Side-chain variation in a minibinder designed against an Algoriphagus DUF4268 protein

The starting design is a 68-residue minibinder that lays a loop, a strand and a helix against its target, a DUF4268 domain-containing protein from Algoriphagus. All structures and effects on binding described here come from computation, not experiment.

Target sequence: MAEESNYLDLDLWLDQDIIPRQNRLKAKFWEILAEVGNSFEPEKLQDIHSRSRGVKLSKGNDLLGYPYQVLDIIRDFDLTNGLNIRILNWFGHGLFLFVQIGKNNPKAPFQELSENKWVFDQSSSPWDYPEILLNNAFTNSPTVSDFEKSTFYQWHKCIQISGEKTTIEDEIMDELKKLIFLLS

Starting design: MDYDKLSYEELQAEIAKLIAEGLDPKTVDFFGFDEVIDLNGSSKSSKEDQQEDQKQYMASLIKVVKGQ

Structure prediction before any mutation:
Amino acid sequence: MAEESNYLDLDLWLDQDIIPRQNRLKAKFWEILAEVGNSFEPEKLQDIHSRSRGVKLSKGNDLLGYPYQVLDIIRDFDLTNGLNIRILNWFGHGLFLFVQIGKNNPKAPFQELSENKWVFDQSSSPWDYPEILLNNAFTNSPTVSDFEKSTFYQWHKCIQISGEKTTIEDEIMDELKKLIFLLS
Amino acid sequence: MDYDKLSYEELQAEIAKLIAEGLDPKTVDFFGFDEVIDLNGSSKSSKEDQQEDQKQYMASLIKVVKGQ
């Protein structure tokens, strides 16, 4: 039992069911995130945040052994005056909505985020998703010390979704519209 | 120094110095996705666009760290 296996899992390698099912699932989520991203007009994003650079859809293959997909909607990563909305689809772990806010950004609706079930991330890095999401490095009651320690203010909310594609798009858009209203 | 005008490579060099001085490396690289993908799910790659996000973030991080 010192090693889990000395051999490659050749049955998984040749699995004609699970491998294509995973690929189809990845493609379906990608289409959902692309349609969500394409629903935002650049002018509307610039009304929220004048320096918005629009929308970007990205992916990776290995965050703690799981693939992930990221939709960035506003994309101003300035730690002082920036604003971004991020959706993280982390296979095996869930769908998460983040808002990132520069420390001097006047649009920061901190009280309203807390009242709407958003939690404040307490990790030293806003990008340390394992610490934030698996080790629960967040609070629903941030203190002055939490804000002082933070490099880039970040709040998140887990998005609960159904299995039906059109419903999932609507569920994501509902949460985004609520967040955008708070940022307005 | 105007960090907003540095190249990607110049910003990486400044970040490497700050890491050697104690900056937590986890604060630096969330934009290093395995694949650079279209902004809206089309077939077009946007590597330059990803570098612009990374440059903005690196420049801003350097300014915050050095302004302490």

The binder's loop brings Phe30 against target Trp127, and its strand pairs with the target backbone at Lys59. Along its second helix, Asp49 and Asp53 face a basic patch formed by target Arg53, Lys56 and Arg75, while Tyr57, Leu61 and Val64 gather around target Leu79. Each trial mutates the reference, the best binder so far, which is initially this design.

1. The mutation p.Thr27Leu replaces a loop threonine that only grazes target Ser124, Ser125 and Trp127. Predicted binding is improved, and the variant becomes the reference. Leu27 rests against target Phe152, suggesting that the longer, nonpolar side chain reaches a hydrophobic surface that threonine misses.

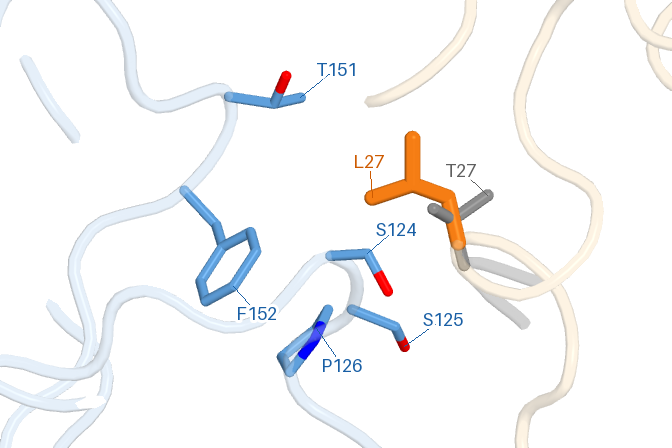
The p.Thr27Leu site, with the old side chain in gray, the new in orange, and target residues including Ser124 and Phe152 in blue. Each close-up shows one of several predicted models, with close polar atoms joined by dashes; a bond that most other predictions lack is treated as absent in the text.

2. In p.Asp38Thr + p.Tyr57Phe + p.Leu61Asp, the strand aspartate being replaced has little target contact, whereas the helix tyrosine meets target Phe77, Leu79 and Trp127, and the leucine also touches Leu79. Predicted binding is greatly reduced. The variant cannot be placed reliably, so its contacts are unknown. A charge beside target Leu79 is a plausible but unisolated cause.

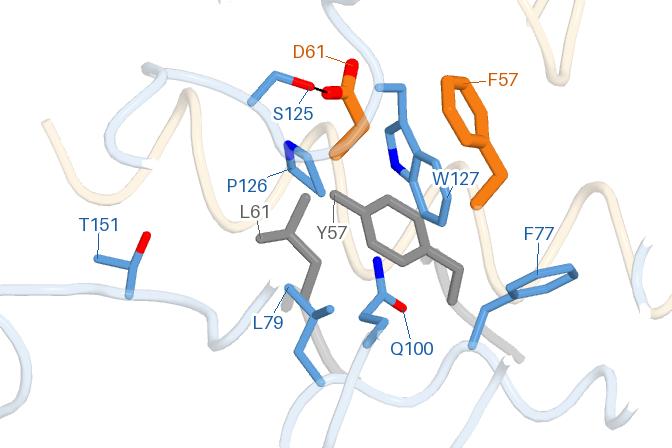
The p.Tyr57Phe + p.Leu61Asp sites with target Phe77, Leu79 and Trp127.

3. The combination p.Phe30Met + p.Asn40Trp + p.Asp49Glu alters, respectively, a loop contact with target Trp127, a loop hydrogen bond to the target Val55 backbone, and salt bridges to target Arg53 and Arg75. The result is a large reduction in predicted binding. Met30 and Glu49 retain those partners and add others, while Trp40 shifts toward target Asn38 and Phe40. Losing the Val55 bond may matter, but the contacts offer no clear explanation.

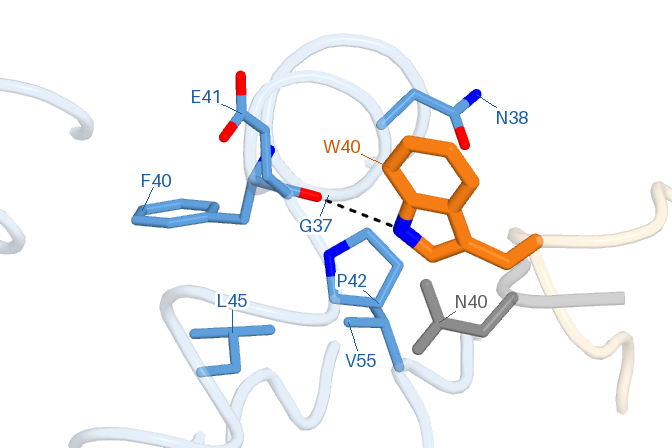
The p.Asn40Trp site with target Asn38, Phe40, Pro42 and Val55.

4. Two helix residues change in p.Asp49Trp + p.Leu61Phe: the aspartate paired with target Arg53 and Arg75, and the leucine against target Leu79. Predicted binding is reduced. Trp49 lies along target Lys56 and Arg75 without salt bridges, Phe61 keeps the Leu79 contact, and binder Asn40 loses packing. The larger rings may unsettle the fit.

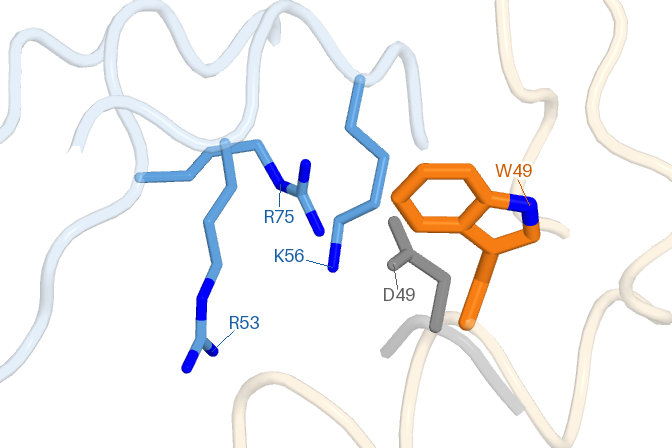
The p.Asp49Trp site with target Arg53, Lys56 and Arg75.

5. The loop mutations p.Asp29Lys + p.Phe31Pro affect residues that only brush target Trp127 and, for the phenylalanine, Arg86. This pair reduces predicted binding. Pro31 settles against Trp127 and Lys29 stays peripheral, but binder Asp34 and Leu39 lose hydrogen bonds to target Asn61 and Val55, perhaps because a change in the loop spreads along the strand.

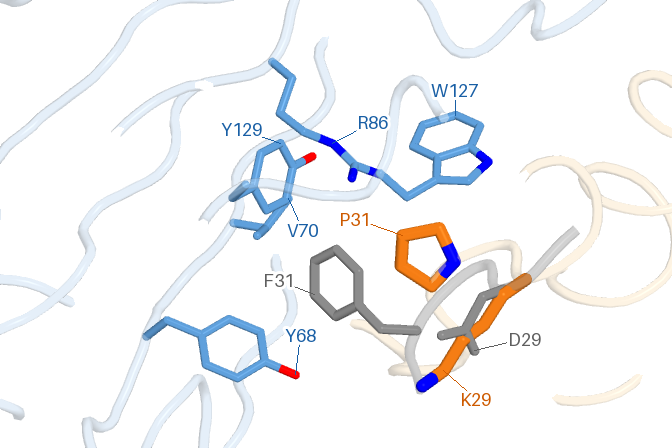
The p.Asp29Lys + p.Phe31Pro sites with target Tyr68, Arg86 and Trp127.

6. With p.Gly32Lys + p.Asp49Leu, the binder exchanges a loop glycine, whose backbone bonds to target Tyr68, and the aspartate bridging target Arg53 and Arg75. Predicted binding improves, and both mutations enter the reference. Lys32 keeps the backbone bond, Leu49 bonds through its backbone to target Lys56, and binder Leu27, Phe31 and Ile37 gain packing. A better overall fit may outweigh the lost salt bridges, although neither mutation can be credited alone.

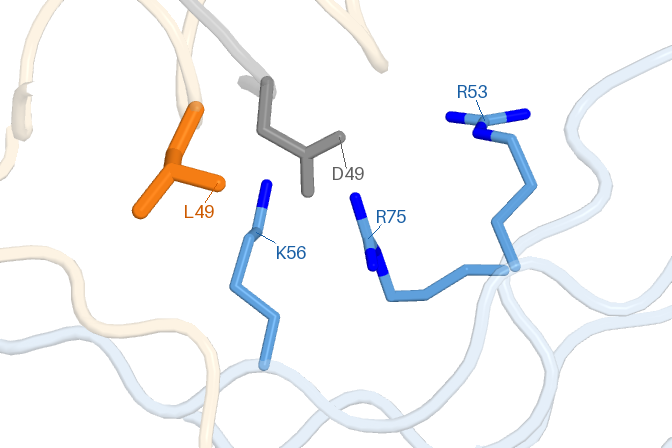
The p.Asp49Leu site with target Arg53, Lys56 and Arg75.

7. The set p.Val36Glu + p.Tyr57Leu + p.Ser60Tyr replaces a strand valine touching target Lys56 and helix residues hydrogen-bonded to target Trp127 and the Leu79 backbone, respectively. Predicted binding is sharply reduced. Glu36 gains a salt bridge to Lys56 and a hydrogen bond to target Ser58, but Leu57 and Tyr60 offer only packing. The hydrogen bonds lost from the helix may be worth more than these gains.

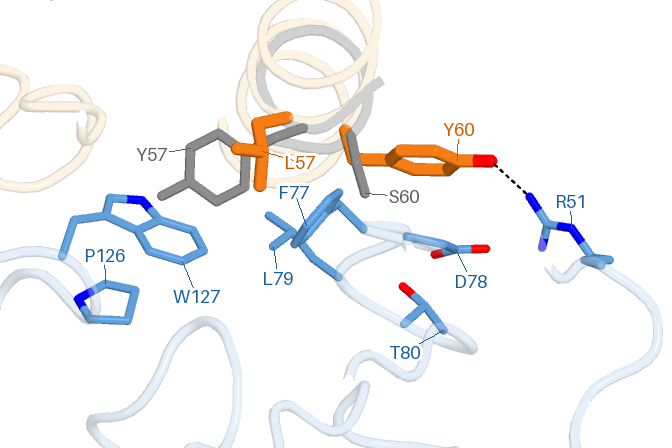
The p.Tyr57Leu + p.Ser60Tyr sites with target Asp78, Leu79 and Trp127.

8. The single mutation p.Lys26Gln removes a loop lysine that forms a salt bridge with target Asp128 and a backbone bond with target Ser125. Predicted binding is essentially unchanged, and the reference stands. Gln26 preserves the backbone bond and leans on target Ser124, so the salt bridge appears dispensable or offset by new packing.

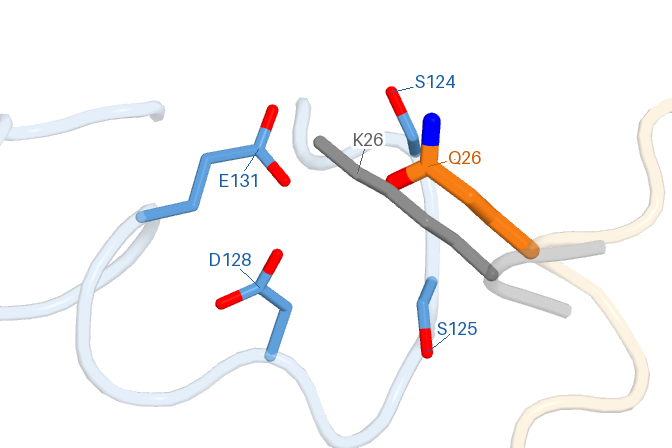
The p.Lys26Gln site with target Ser124, Ser125 and Asp128.

9. In p.Leu49Ala + p.Tyr57Phe, the original leucine bonds through its backbone to target Lys56, while the tyrosine touches target Leu79 and hydrogen-bonds to Trp127. A reduction in predicted binding follows. Ala49 scarcely reaches the target, and Phe57 adds contacts with target Phe77 and Phe152 but loses the hydrogen bond. Either the shorter side chain or the missing hydroxyl could be responsible.

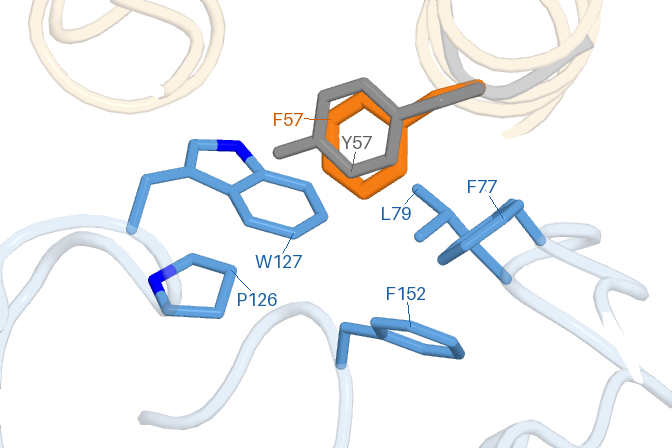
The p.Tyr57Phe site with target Phe77, Leu79, Trp127 and Phe152.

10. The mutations p.Asp29Met + p.Leu39Ile + p.Leu61Tyr change a peripheral aspartate, a loop leucine whose backbone pairs with target Val55, and the helix leucine beside target Leu79. Predicted binding is reduced. Met29 remains marginal and Tyr61 reaches target Thr151, while Ile39 keeps its packing but loses the backbone pairing. Isoleucine branches close to the main chain, which may hinder that bond.

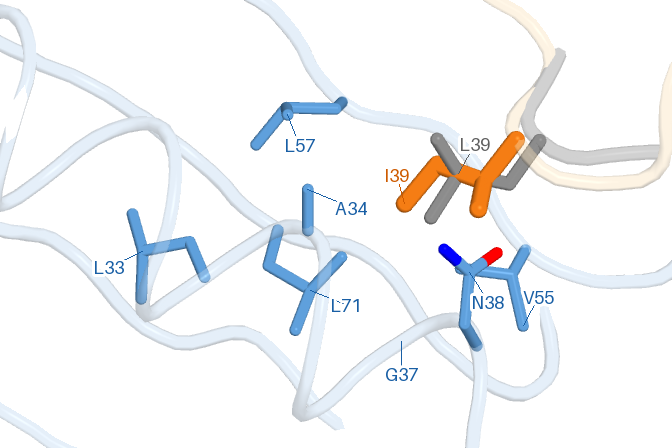
The p.Leu39Ile site with target Gly37, Val55 and Leu57.

11. The variant p.Val36His + p.Glu52Trp + p.Gln56Trp replaces the valine against target Lys56, a helix glutamate paired with target Arg75, and a helix glutamine hydrogen-bonded to target Arg53, Asp76 and the Phe77 backbone. Together they reduce predicted binding. His36 bonds to target Ser58, but both tryptophans simply lie against Arg53, probably a poor exchange for the polar network.

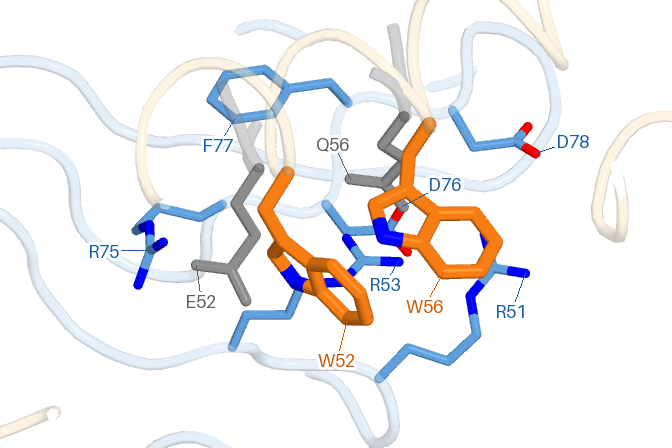
The p.Glu52Trp + p.Gln56Trp sites with target Arg53, Arg75, Asp76 and Phe77.

12. The changes p.Lys26Phe + p.Asn40Thr + p.Asp53Pro involve the lysine paired with target Asp128, an asparagine now only skimming target Pro42 and Gly54, and the aspartate bridging target Arg53, Lys56 and Arg75. Predicted binding is strongly reduced. Phe26 keeps only its backbone bond, Thr40 has no stable partner, and Pro53 touches just target Phe77. Proline is a likely contributor, since it removes the charge and tends to distort helices.

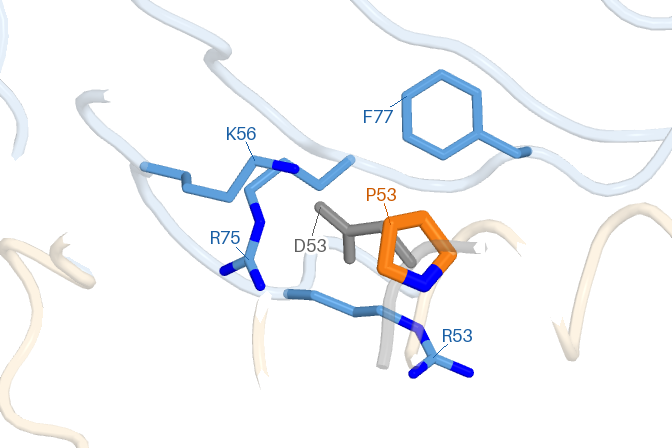
The p.Asp53Pro site with target Arg53, Lys56, Arg75 and Phe77.

13. On its own, p.Asp53Glu lengthens the same aspartate in the target's basic patch while preserving its charge. Predicted binding is reduced. Glu53 still pairs with target Lys56 and Arg75 but not Arg53, and binder Ile37 loses packing against target Trp30 and Leu57. The site appears sensitive to exactly where the carboxylate sits.

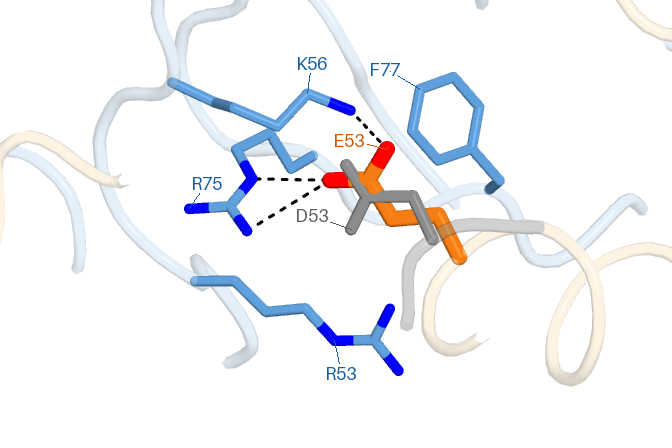
The p.Asp53Glu site with target Arg53, Lys56, Arg75 and Phe77.

14. The set p.Phe31Pro + p.Lys47Glu + p.Gln56Asn replaces a phenylalanine now nestled among target Leu63, Tyr68, Trp127 and Tyr129, a helix lysine without a stable partner, and the glutamine bonded to target Arg53, Asp76 and Phe77. Predicted binding is improved, and all three are carried forward. Pro31 retains Tyr68 and Trp127, Glu47 stays unengaged, and Asn56 gives up Asp76 while keeping its other bonds and resting against Arg53. The contacts do not single out a cause. Proline may stiffen the loop, but given trial 5, any benefit would depend on context.

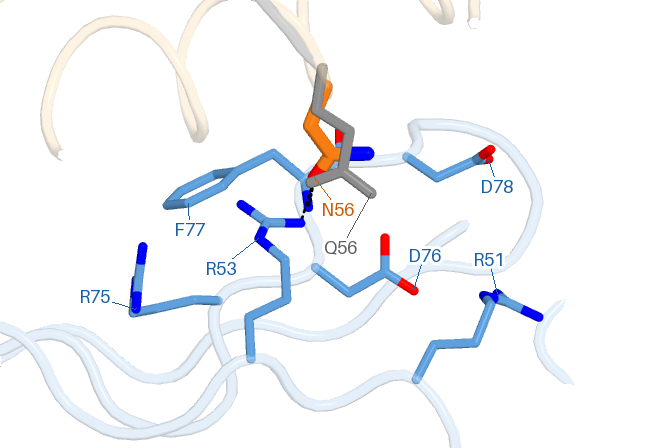
The p.Gln56Asn site with target Arg53, Asp76 and Phe77.

15. The strand mutation p.Ile37Tyr replaces a residue that touches target Trp30 and Leu57 and pairs with the Leu57 backbone. It leaves predicted binding about the same and is not retained. Tyr37 loses packing against Leu57 but preserves the Trp30 contact and backbone pairing, which may be what this position chiefly requires.

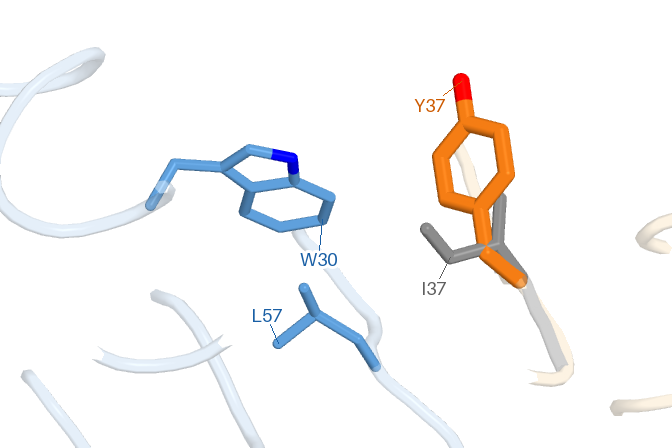
The p.Ile37Tyr site with target Trp30 and Leu57.

The best design overall is that of trial 14, carrying p.Thr27Leu + p.Phe31Pro + p.Gly32Lys + p.Lys47Glu + p.Asp49Leu + p.Gln56Asn. Its predicted binding is greatly improved over the start, and its interface is modelled with confidence.

Final design: MDYDKLSYEELQAEIAKLIAEGLDPKLVDFPKFDEVIDLNGSSKSSEELQQEDQKNYMASLIKVVKGQ

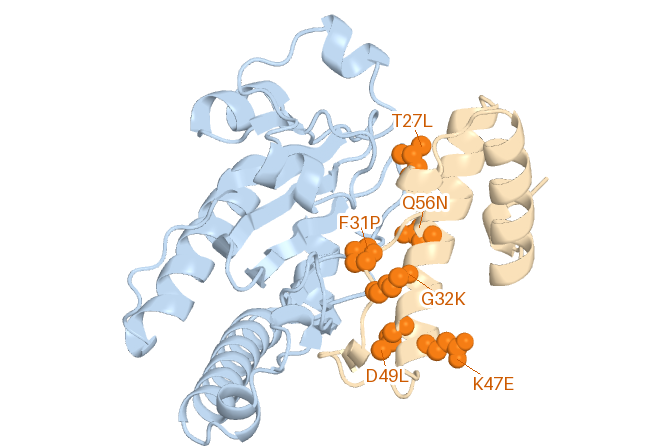
The whole final complex, with the target in pale blue, the binder in pale orange, and side chains that differ from the start as orange spheres.

The predictions favor a binder whose loop offers nonpolar side chains to the target's aromatic residues: Leu27 to Phe152, the only improvement isolated by a single mutation, and Phe30, Pro31 and Phe33 to the surface around target Tyr68 and Trp127. They also favor intact backbone pairing with target Val55, Leu57 and Lys59, with leucine at binder position 39 and either isoleucine or tyrosine at 37. Binder position 26 accepts lysine or glutamine.

On the binder's helix, the preferred pattern is aspartate at 53 and glutamate at 52 facing the basic patch, an amide at 56, and Tyr57, Ser60, Leu61 and Val64 surrounding target Leu79. Position 49 need not be acidic. The predictions argue against lengthening Asp53 and, less certainly because these mutations come in combinations, against proline at 53, a charge at 61, and large aromatic replacements at 40, 49, 52, 56, 60 or 61.